# Fitting a minibinder to a Fido domain-containing protein

Look first at an arginine on one of the target's helices. It offers a binder two things: a charged tip for hydrogen bonds, and a long stem for a ring to lie against. Our target is a Fido domain-containing protein, and we start with a helical minibinder of 91 residues.

The target sequence: MHSLTPEYLTALRFDGTQAATLRALGEYQGKQQLYAAQSPEALKGLRQIAVVESTESSNRLEGVVVAPSRLKSLVIRNAAPKSRSEQEIAGYRDALALIHESAAHMPFNEGVVLQLHTMLYRYMPQAGGRWKATNNDIIERHPDGTSRLRFQPVAAHLTPMAMADMTRHYATALDQHLADPLVLVPLAMLDFLCIHPFPDGNGRMSRLLTLLLLYHFDYAVGRYISLERIFEETKEGYYETLEASSQGWHQGQHDVKPWLDYFWGALLRAYREFEERVGTIERGRGSKGDRVRAEALGRTLPFSISEIEEACPGVSRDMVRLVLRAMKSEGLIESTGKGRGAKWRRTNQLGEK

The starting binder: SDEALERALRELSDEEVDRIIEARIDRAVRLIFEEPIPPLEQFAVFEFLNFAGEHGKSPALRERGDEMWVRLLEKYFEGNEERRRRERERR

Predicted starting complex, target first:
């Protein structure tokens, strides 16, 4: 039983805290374009550092390390790798770059998953891009040399069908609106890891696929703040909640809430770090944001986004939309209708001070 | 912008380009390496050091840009570790 089946998804229930978390993530997603208009040079630097951290941290989670002096050459200058560890770094670098450049053209299907694994193993002597041929239990190794079984994945002979089923269920859940993308993405990561479809590289693949799927829904913070670094910094919670949520997975008796709460917490932290590094909406309110606010508050009649856009030369439609949403959340304006037909108006000055 | 800067640089001699780049590196190094916590400007400095490593006309200047970029990354990682230690202590 997978987490992405209609039966499992429609049975999920969320408490008020989880609902508030999802709302906060939606609010952050709506704000993220305002930051791009405020600090373009800093954003280029943030993207460089996010790529370095993503590549370094995702491999460090798997015990692969290179010196910081090599990271410039390998990750920024695309140097050829010189060692086994550098080969693993360079493979991740190339797969990550493809996702950052082409996510909109990379549907979540078996072909894309196999192609990403081929790229991840591009510099390795063993080829990637094939499902496991033998079973591959997930083992925890202890410093004293002992080990324990963390999870027994889907058997190798069942893996092709399990991967086909998982990607089909994901597509069906999206098409039928069975759950929000912020539920579906972390559950796809959980199900991928429970299938464990490759002989090696499943951890790095799951983190790459998470970015791909988040970018499909414009949760773009991973371009600026490395989610892989946050997973590494909180790796006890990362591994513990994955293990907790995997118990009973084969029978559909598992509880995804520990993993969902961890994942949403990590994503919230990424958005908070992004806001801290480039400024809040209030600190990021340059002349563009101030013009939009002044224009909206100066209107006594209902107005459209297009009317504000026309009155604010040099301010993008996306920026206008985000500032109006912020003003609405502040109680300064209200809206009627949806989409292209939405009208906005300021609220009564007798409202709460 | 990078585009406007690239256009302007094509109109200057190699020595003039390197003089401008080196002066900016010198200023950035003094500003950034005196700060214990990365400011918003630190990421703009990362971008500029990377630009210097790509577009400096002499090999020595390109190497300096890349070398300073690596040293800034090391400082950035050290700052991240200090922040994580403080967060753990507050728990």
């Amino acid at each position: 039983m997978h987490s992405l089946t209609p039966e499992y998804l429609t049975a999920l229930r969320f408490d008020g805290t989880q609902a508030a978390t999802l709302r906060a993530l939606g609010e952050y997603q709506g704000k993220q374009q305002l930051y791009a208009a405020q600090s373009p040079e800093a954003l280029k630097g943030l993207r460089q550092i996010a790529v370095v951290e993503s590549t370094e941290s995702s491999n460090r989670l798997e015990g692969v390390v290179v010196a910081p002096s090599r990271l410039k050459s390998l990750v920024i200058r695309n140097a050829a790798p010189k060692s086994r560890s550098e080969q693993e770094i360079a493979g991740y670098r190339d797969a990550l770059a493809l996702i950052h450049e082409s996510a909109a053209h990379m549907p979540f299907n078996e072909g894309v998953v196999l192609q990403l694994h081929t790229m991840l193993y591009r510099y390795m002597p063993q080829a990637g891009g094939r499902w496991k041929a033998t079973n591959n239990d997930i083992i925890e190794r202890h410093p004293d040399g002992t080990s324990r079984l963390r999870f027994q994945p889907v058997a190798a002979h069942l893996t092709p069908m399990a991967m086909a089923d998982m990607t089909r269920h994901y597509a069906t859940a999206l098409d039928q609106h069975l759950a929000d993308p912020l539920v579906l993405v972390p559950l796809a990561m959980l199900d991928f890891l429970c299938i464990h479809p490759f002989p090696d590289g499943n951890g790095r693949m799951s983190r790459l696929l998470t970015l791909l799927l988040l970018y499909h829904f414009d949760y773009a913070v991973g371009r600026y703040i490395s989610l892989e670094r946050i997973f590494e910094e909180t790796k006890e919670g990362y591994y513990e909640t994955l293990e907790a949520s995997s118990q009973g997975w084969h029978q559909g008796q598992h509880d995804v809430k520990p993993w969902l709460d961890y994942f949403w917490g990590a994503l919230l932290r990424a958005y908070r770090e992004f806001e801290e590094r480039v400024g809040t909406i209030e600190r990021g309110r340059g002349s563009k944001g101030d013009r939009v606010r002044a224009e909206a508050l100066g209107r006594t009649l209902p107005f459209s986004i297009s009317e504000i856009e026309e009155a604010c030369p040099g301010v993008s439609r996306d920026m206008v939309r985000l500032v109006l949403r912020a003003m609405k959340s502040e109680g300064l304006i209200e809206s009627t209708g949806k989409g292209r037909g939405a009208k906005w108006r300021r609220t009564n000055q007798l409202g709460e001070k | 912008s990078d585009e406007a800067l690239e256009r302007a640089l094509r109109e200057l001699s190699d020595e003039e380009v390197d003089r401008i780049i080196e002066a900016r590196i010198d200023r950035a190094v003094r500003l950034i390496f005196e700060e214990p916590i990365p400011p918003l400007e630190q990421f703009a400095v990362f971008e500029f050091l990377n630009f210097a490593g790509e577009h400096g006309k002499s090999p020595a200047l390109r190497e300096r840009g890349d070398e300073m970029w690596v040293r800034l990354l090391e400082k950035y990682f050290e700052g991240n570790e200090e922040r994580r230690r403080r967060e753990r202590e507050r728990r």

Every structure and binding outcome here comes from computation rather than experiment.

That arginine is the target's Arg277. The binder's Phe43, on helix 3, rests against it and against the target's Gly45, Leu46 and Ile49. Further along, the binder's Asn50, Glu54 and Asp66 meet a positive patch formed by the target's Lys72 and Arg77. We make each mutant from the best binder so far, which we call the template.

## Leu12→Lys + Asp66→Glu

The complex with Leu12→Lys + Asp66→Glu is likely tighter than with the starting template. Position 12, in a loop, has no lasting contact either way. On helix 4, the longer Glu66 keeps the salt bridges to the target's Lys72 and Arg77 but stops packing against Lys72. The binder also shifts, and these contacts offer no clear reason for the gain. We carry both edits forward.

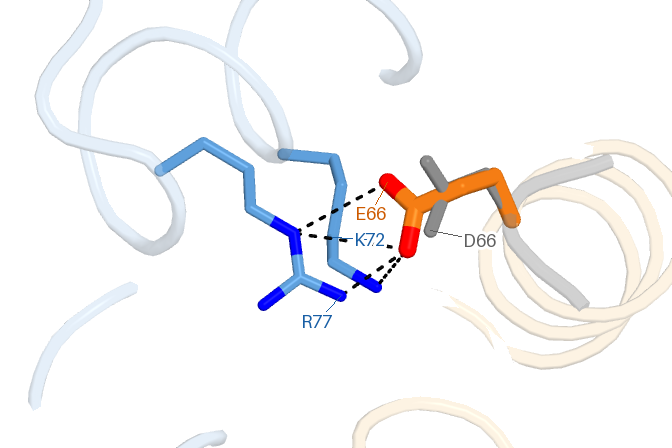
Asp66→Glu beside the target's Lys72 and Arg77, with the old binder laid onto the new pose; the old side chain is gray, the new one orange and the target's residues blue. In every panel, a dashed line is a polar contact in that particular model; some don't hold up in repeat predictions, and the text doesn't count them.

## Phe46→Asn + Glu87→Arg

For Phe46→Asn + Glu87→Arg, the prediction is a large loss of affinity. In the template, Phe46 on helix 3 lies against the target's Ile49, while Glu87 on helix 4 only grazes the target's Arg269. The mutant has no reliable placement, so we cannot read its contacts. Losing a hydrophobic ring could be responsible, as could putting one arginine near another. We keep the template.

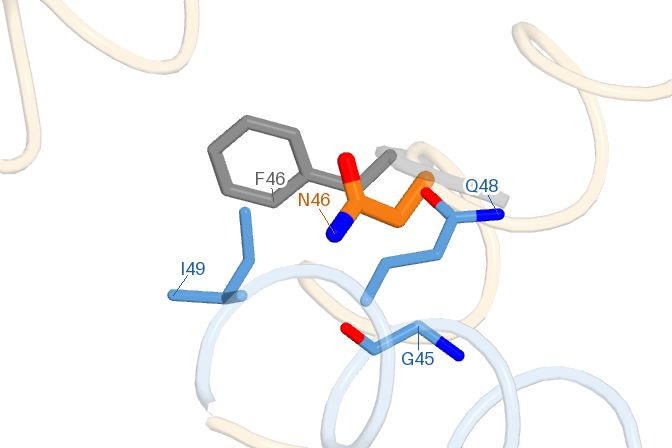
Phe46→Asn, laid onto the template's pose, with the target's Gly45, Gln48 and Ile49.

## Glu47→Tyr + Lys75→Leu

In terms of predicted binding, Glu47→Tyr + Lys75→Leu is an improvement over the template. Glu47, on helix 3, has a salt bridge to the target's Lys44 and a hydrogen bond to its Gln48. Tyrosine gives these up and spreads across the target's Glu41, Lys44, Gly45 and Gln48. Glycine leaves room on a helix surface, so a flat ring plausibly suits this spot.

The pose shifts too, bringing the binder's Ile37 onto the target's Glu276 and Arg277. Position 75 stays out of the interface, though we cannot exclude an indirect contribution. This is our new template.

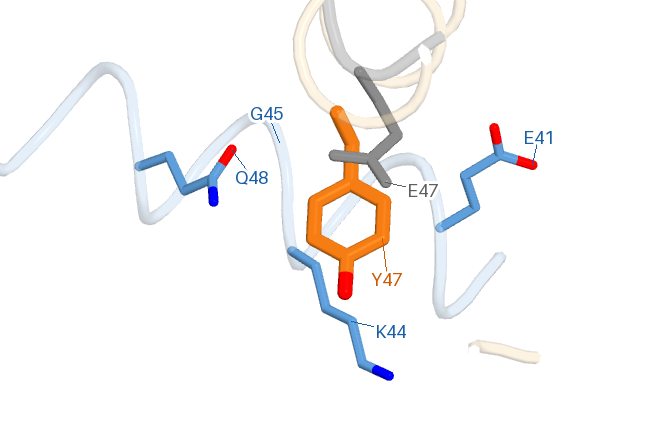
Glu47→Tyr with the target's Glu41, Lys44, Gly45 and Gln48.

## Gly53→Asp + Glu74→Phe

Gly53→Asp + Glu74→Phe is likely very detrimental to binding, relative to the template. Gly53, on helix 3, hardly reaches the target's Arg77, whereas aspartate forms salt bridges with both Arg77 and Lys72. Position 74, on helix 4, touches the target's Pro68 before and after. But the binder moves, and its Ile37 loses the contacts just gained. Perhaps a side chain at 53 disturbs the fit more than the salt bridges repay. Neither edit is kept.

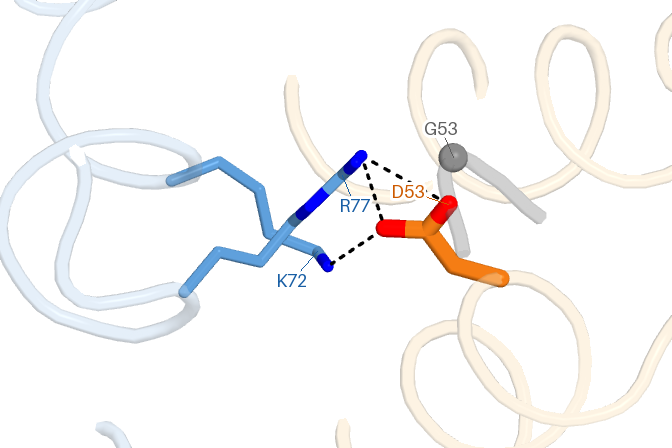
Gly53→Asp with the target's Lys72 and Arg77.

## Phe43→Tyr + His55→Glu

With Phe43→Tyr + His55→Glu, interaction with the target is expected to be strongly disfavoured. Tyr43 keeps the phenylalanine's neighbours and adds a hydrogen bond to the target's Arg277, while position 55 has no stable contact in either form. Again the pose shifts and the binder's Ile37 comes away. We might infer that this site fits phenylalanine too closely to take an extra hydroxyl. The template stands.

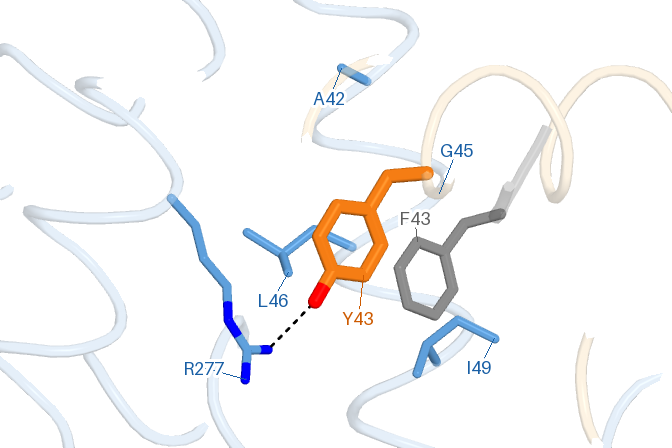
Phe43→Tyr among the target's Ala42, Gly45, Leu46, Ile49 and Arg277.

## Gln42→Val + Glu66→Asp

The binder bearing Gln42→Val + Glu66→Asp likely forms a tighter complex than the template does. Position 42, on helix 3, makes no regular contact before or after. Restoring Asp66 keeps both salt bridges and recovers the packing on the target's Lys72. Meanwhile the binder's Arg24 trades a salt bridge with the target's Glu41 for a hydrogen bond to the backbone of its Glu330.

Notice that both directions of the swap at 66 accompany a predicted gain, so we cannot say which acid is preferable. Both edits go into the template.

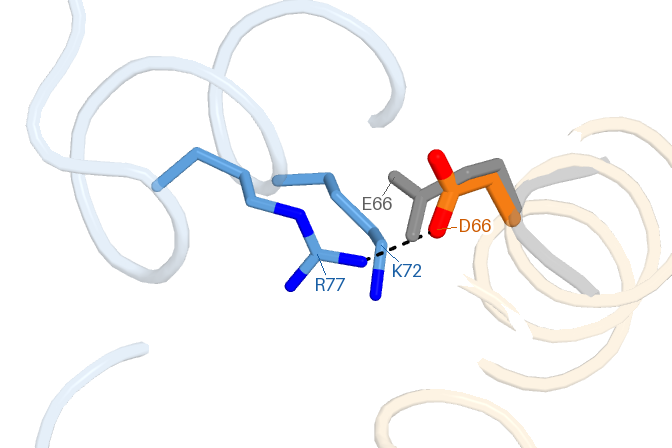
Glu66→Asp beside the target's Lys72 and Arg77, with the old binder laid onto the new pose.

## Phe43→His + Gly53→Phe

The predicted outcome of Phe43→His + Gly53→Phe is a steep drop in affinity. No dependable pose emerges. Histidine puts a smaller, polar ring where Phe43 meets the target's Leu46 and Ile49, and phenylalanine adds bulk where Gly53 skims the target's Arg77. Either could spoil the fit, and we take neither forward.

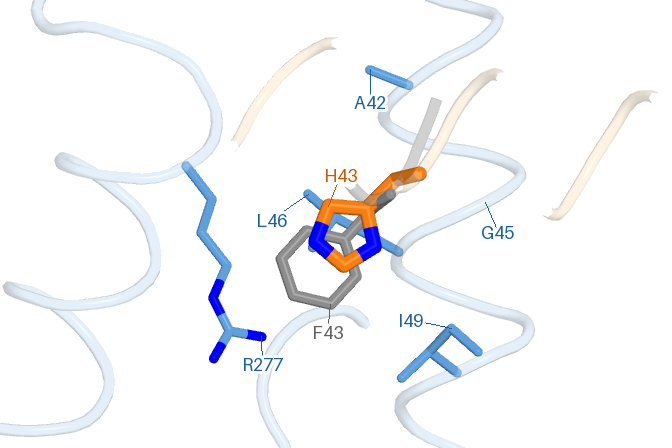
Phe43→His among the target's Ala42, Gly45, Leu46, Ile49 and Arg277.

## Pro38→Ala + Phe46→Ile

As modelled, Pro38→Ala + Phe46→Ile is a big step backward in binding. In the template, the loop residue Pro38 hydrogen-bonds through its backbone to the target's Arg277, and Phe46 covers the target's Ile49. The mutant cannot be placed with confidence. Alanine may loosen the loop. And since isoleucine, like asparagine earlier, accompanies a large predicted loss, position 46 may need the ring's reach as well as its hydrophobicity. We stay with the template.

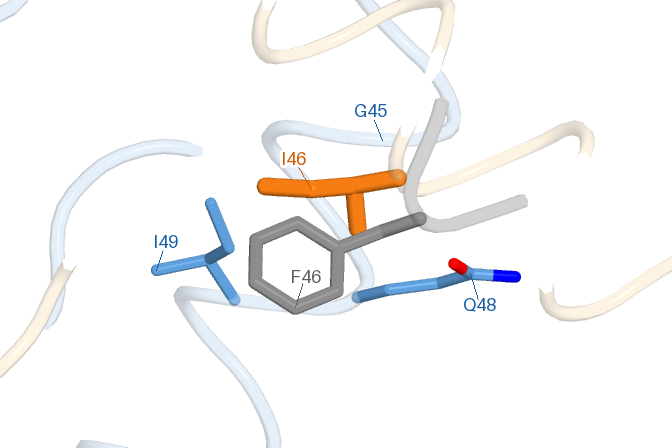
Phe46→Ile with the target's Gly45, Gln48 and Ile49.

## Ala23→Arg + Val70→Ile

Ala23→Arg + Val70→Ile is likely neutral for binding, relative to the template. On helix 4, Ile70 touches the same target residues as valine: Pro68, Ser69 and Lys72. On helix 2, Arg23 loses the alanine's contact with the target's Ser329 and Glu330, and the binder's Arg24 and Arg27 also lose partners. That suggests these helix 2 contacts contribute little. With nothing gained overall, the template is unchanged.

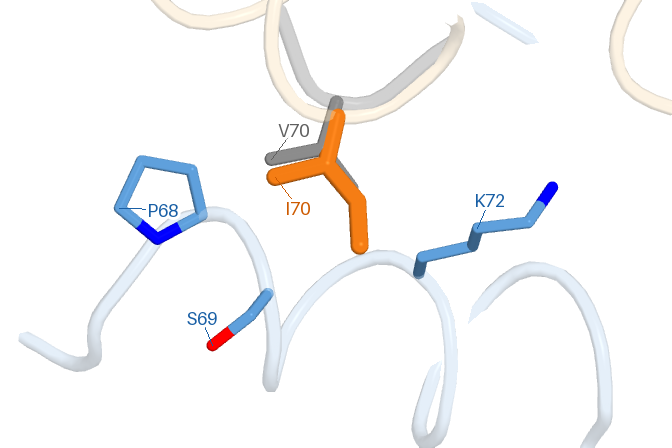
Val70→Ile with the target's Pro68, Ser69 and Lys72.

## Ala4→Gly + Tyr76→Thr

Under Ala4→Gly + Tyr76→Thr, binding is predicted to be heavily disfavoured. Tyr76, on helix 4, does two jobs: it packs against the target's Ile49 and Glu53, and it hydrogen-bonds to Glu53 and Arg277. The much shorter threonine does neither. Gly4, on helix 1, loses the alanine's contact with the target's Glu352, and the pose shifts. The missing tyrosine seems the likelier cause, although the edits come together. We drop both.

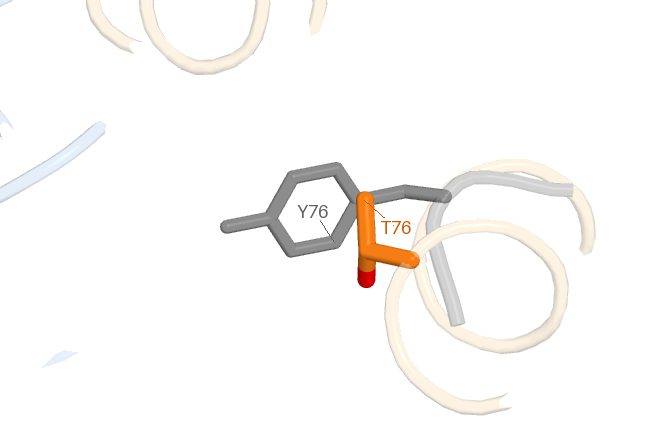
Tyr76→Thr, with the old binder laid onto the new pose and no target residue close enough to be drawn.

## Phe43→Trp + Phe77→Ala

The complex with Phe43→Trp + Phe77→Ala is likely much looser than with the template. Tryptophan reaches the target's Ala42 and hydrogen-bonds to the backbone of its Arg277, but leaves Gly45 and Ile49. The binder's Ile37 and Pro38 lose their hold on Arg277, as though the larger ring displaces them. On helix 4, Ala77 also gives up the phenylalanine's contact with the target's Leu71. Both edits remove hydrophobic contacts, and we keep neither.

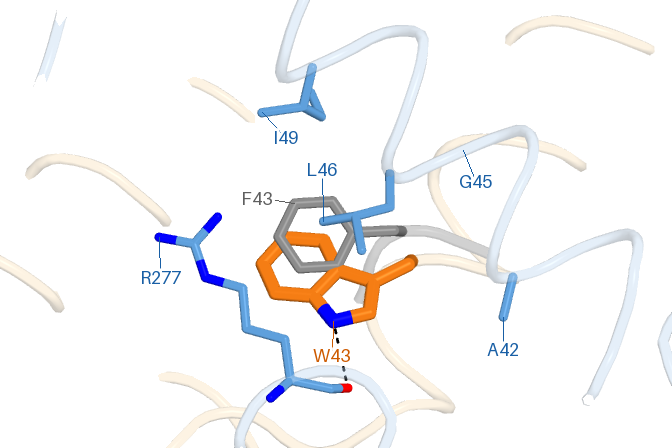
Phe43→Trp among the target's Ala42, Gly45, Leu46, Ile49 and Arg277.

## Ile37→Leu + Phe43→Tyr

For Ile37→Leu + Phe43→Tyr, we get a large predicted loss of affinity. Ile37 lies across the target's Glu273, Glu276 and Arg277, while leucine holds none of them. Tyr43 again adds its hydrogen bond to Arg277, and again the binder shifts. We saw Ile37 detach in the earlier Tyr43 mutant too, so leucine need not be the cause. The template stays.

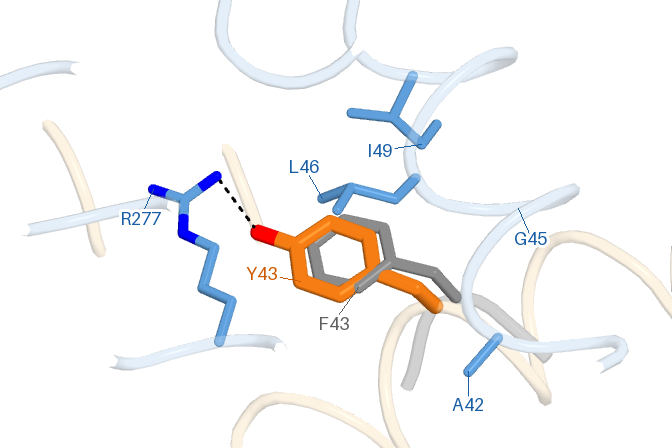
Phe43→Tyr with the target's Ala42, Gly45, Leu46, Ile49 and Arg277.

## Ala8→Ile + Phe43→Tyr

In terms of computed binding, Ala8→Ile + Phe43→Tyr falls far behind the template. Ile8, on helix 1, loses the alanine's contact with the target's Gln349. Tyr43 retains its packing, also touches the target's Ala42 and bonds to Arg277, yet the pose moves once more. The same result with three different companion edits points toward the tyrosine, though we never see it alone. We leave this pair behind.

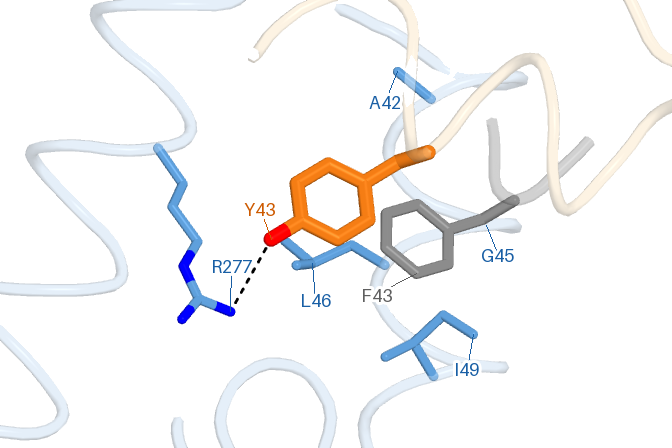
Phe43→Tyr, shown against the target's Ala42, Gly45, Leu46, Ile49 and Arg277.

## Asp2→Ser + Ala4→Asn

Asp2→Ser + Ala4→Asn likely leaves binding about where the template has it. Ser2 loses the aspartate's salt bridge to the target's Lys44, and Asn4 loses the alanine's contact with the target's Glu352. The tip of helix 1 therefore looks dispensable as a contact, which strengthens our earlier suspicion of Tyr76→Thr over Ala4→Gly. We keep the template.

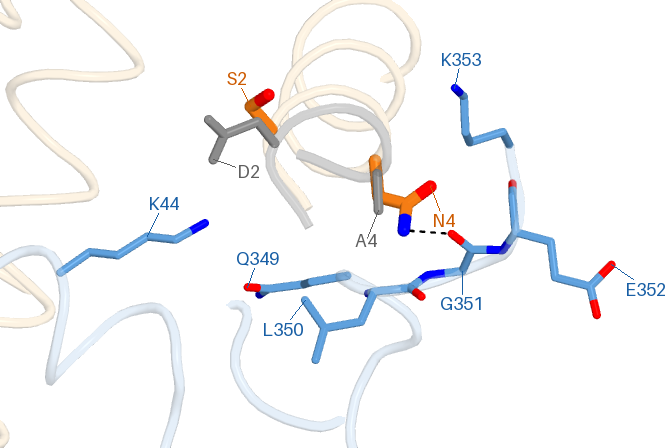
Asp2→Ser + Ala4→Asn with the target's Lys44 and its stretch from Gln349 to Lys353.

## What this target wants from a binder

Our best design carries Leu12→Lys + Gln42→Val + Glu47→Tyr + Lys75→Leu, with position 66 back at aspartate. It is predicted to bind far better than the start, with a confidently modelled interface. Of its four changed residues, only Tyr47 steadily touches the target.

The final binder: SDEALERALREKSDEEVDRIIEARIDRAVRLIFEEPIPPLEVFAVFYFLNFAGEHGKSPALRERGDEMWVRLLELYFEGNEERRRRERERR

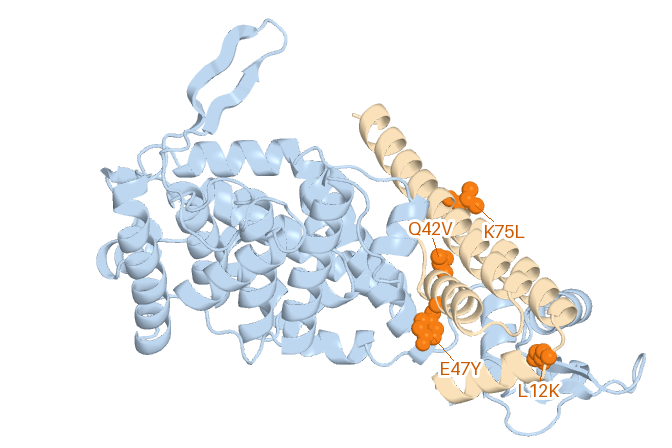
The final complex, with the target pale blue, the binder pale orange and the side chains that differ from the start as orange spheres.

Remember that the edits come in pairs, so each preference is an inference. The predictions favor an aromatic centre on the binder's helices 3 and 4. Keep Phe43 between the target's Leu46, Ile49 and Arg277, Phe46 on its Ile49, Tyr47 over its Gly45, and Tyr76 bonded to its Glu53 and Arg277. The binder's Trp69, never varied, and Phe77 extend this packing, while its Ile37 and Pro38 hold Arg277 from the loop.

At the target's Lys72 and Arg77, the favored designs have either acid at binder position 66 and glycine at 53. Binder position 70 appears to accept valine or isoleucine, and the contacts at 2, 4 and 23 seem optional.

The predictions argue against resizing the ring at 43 or making it polar, removing the rings at 46, 76 or 77, and adding a side chain at 53. Above all, they favor preserving the fit around the target's Arg277 over adding a hydrogen bond or salt bridge that disturbs it.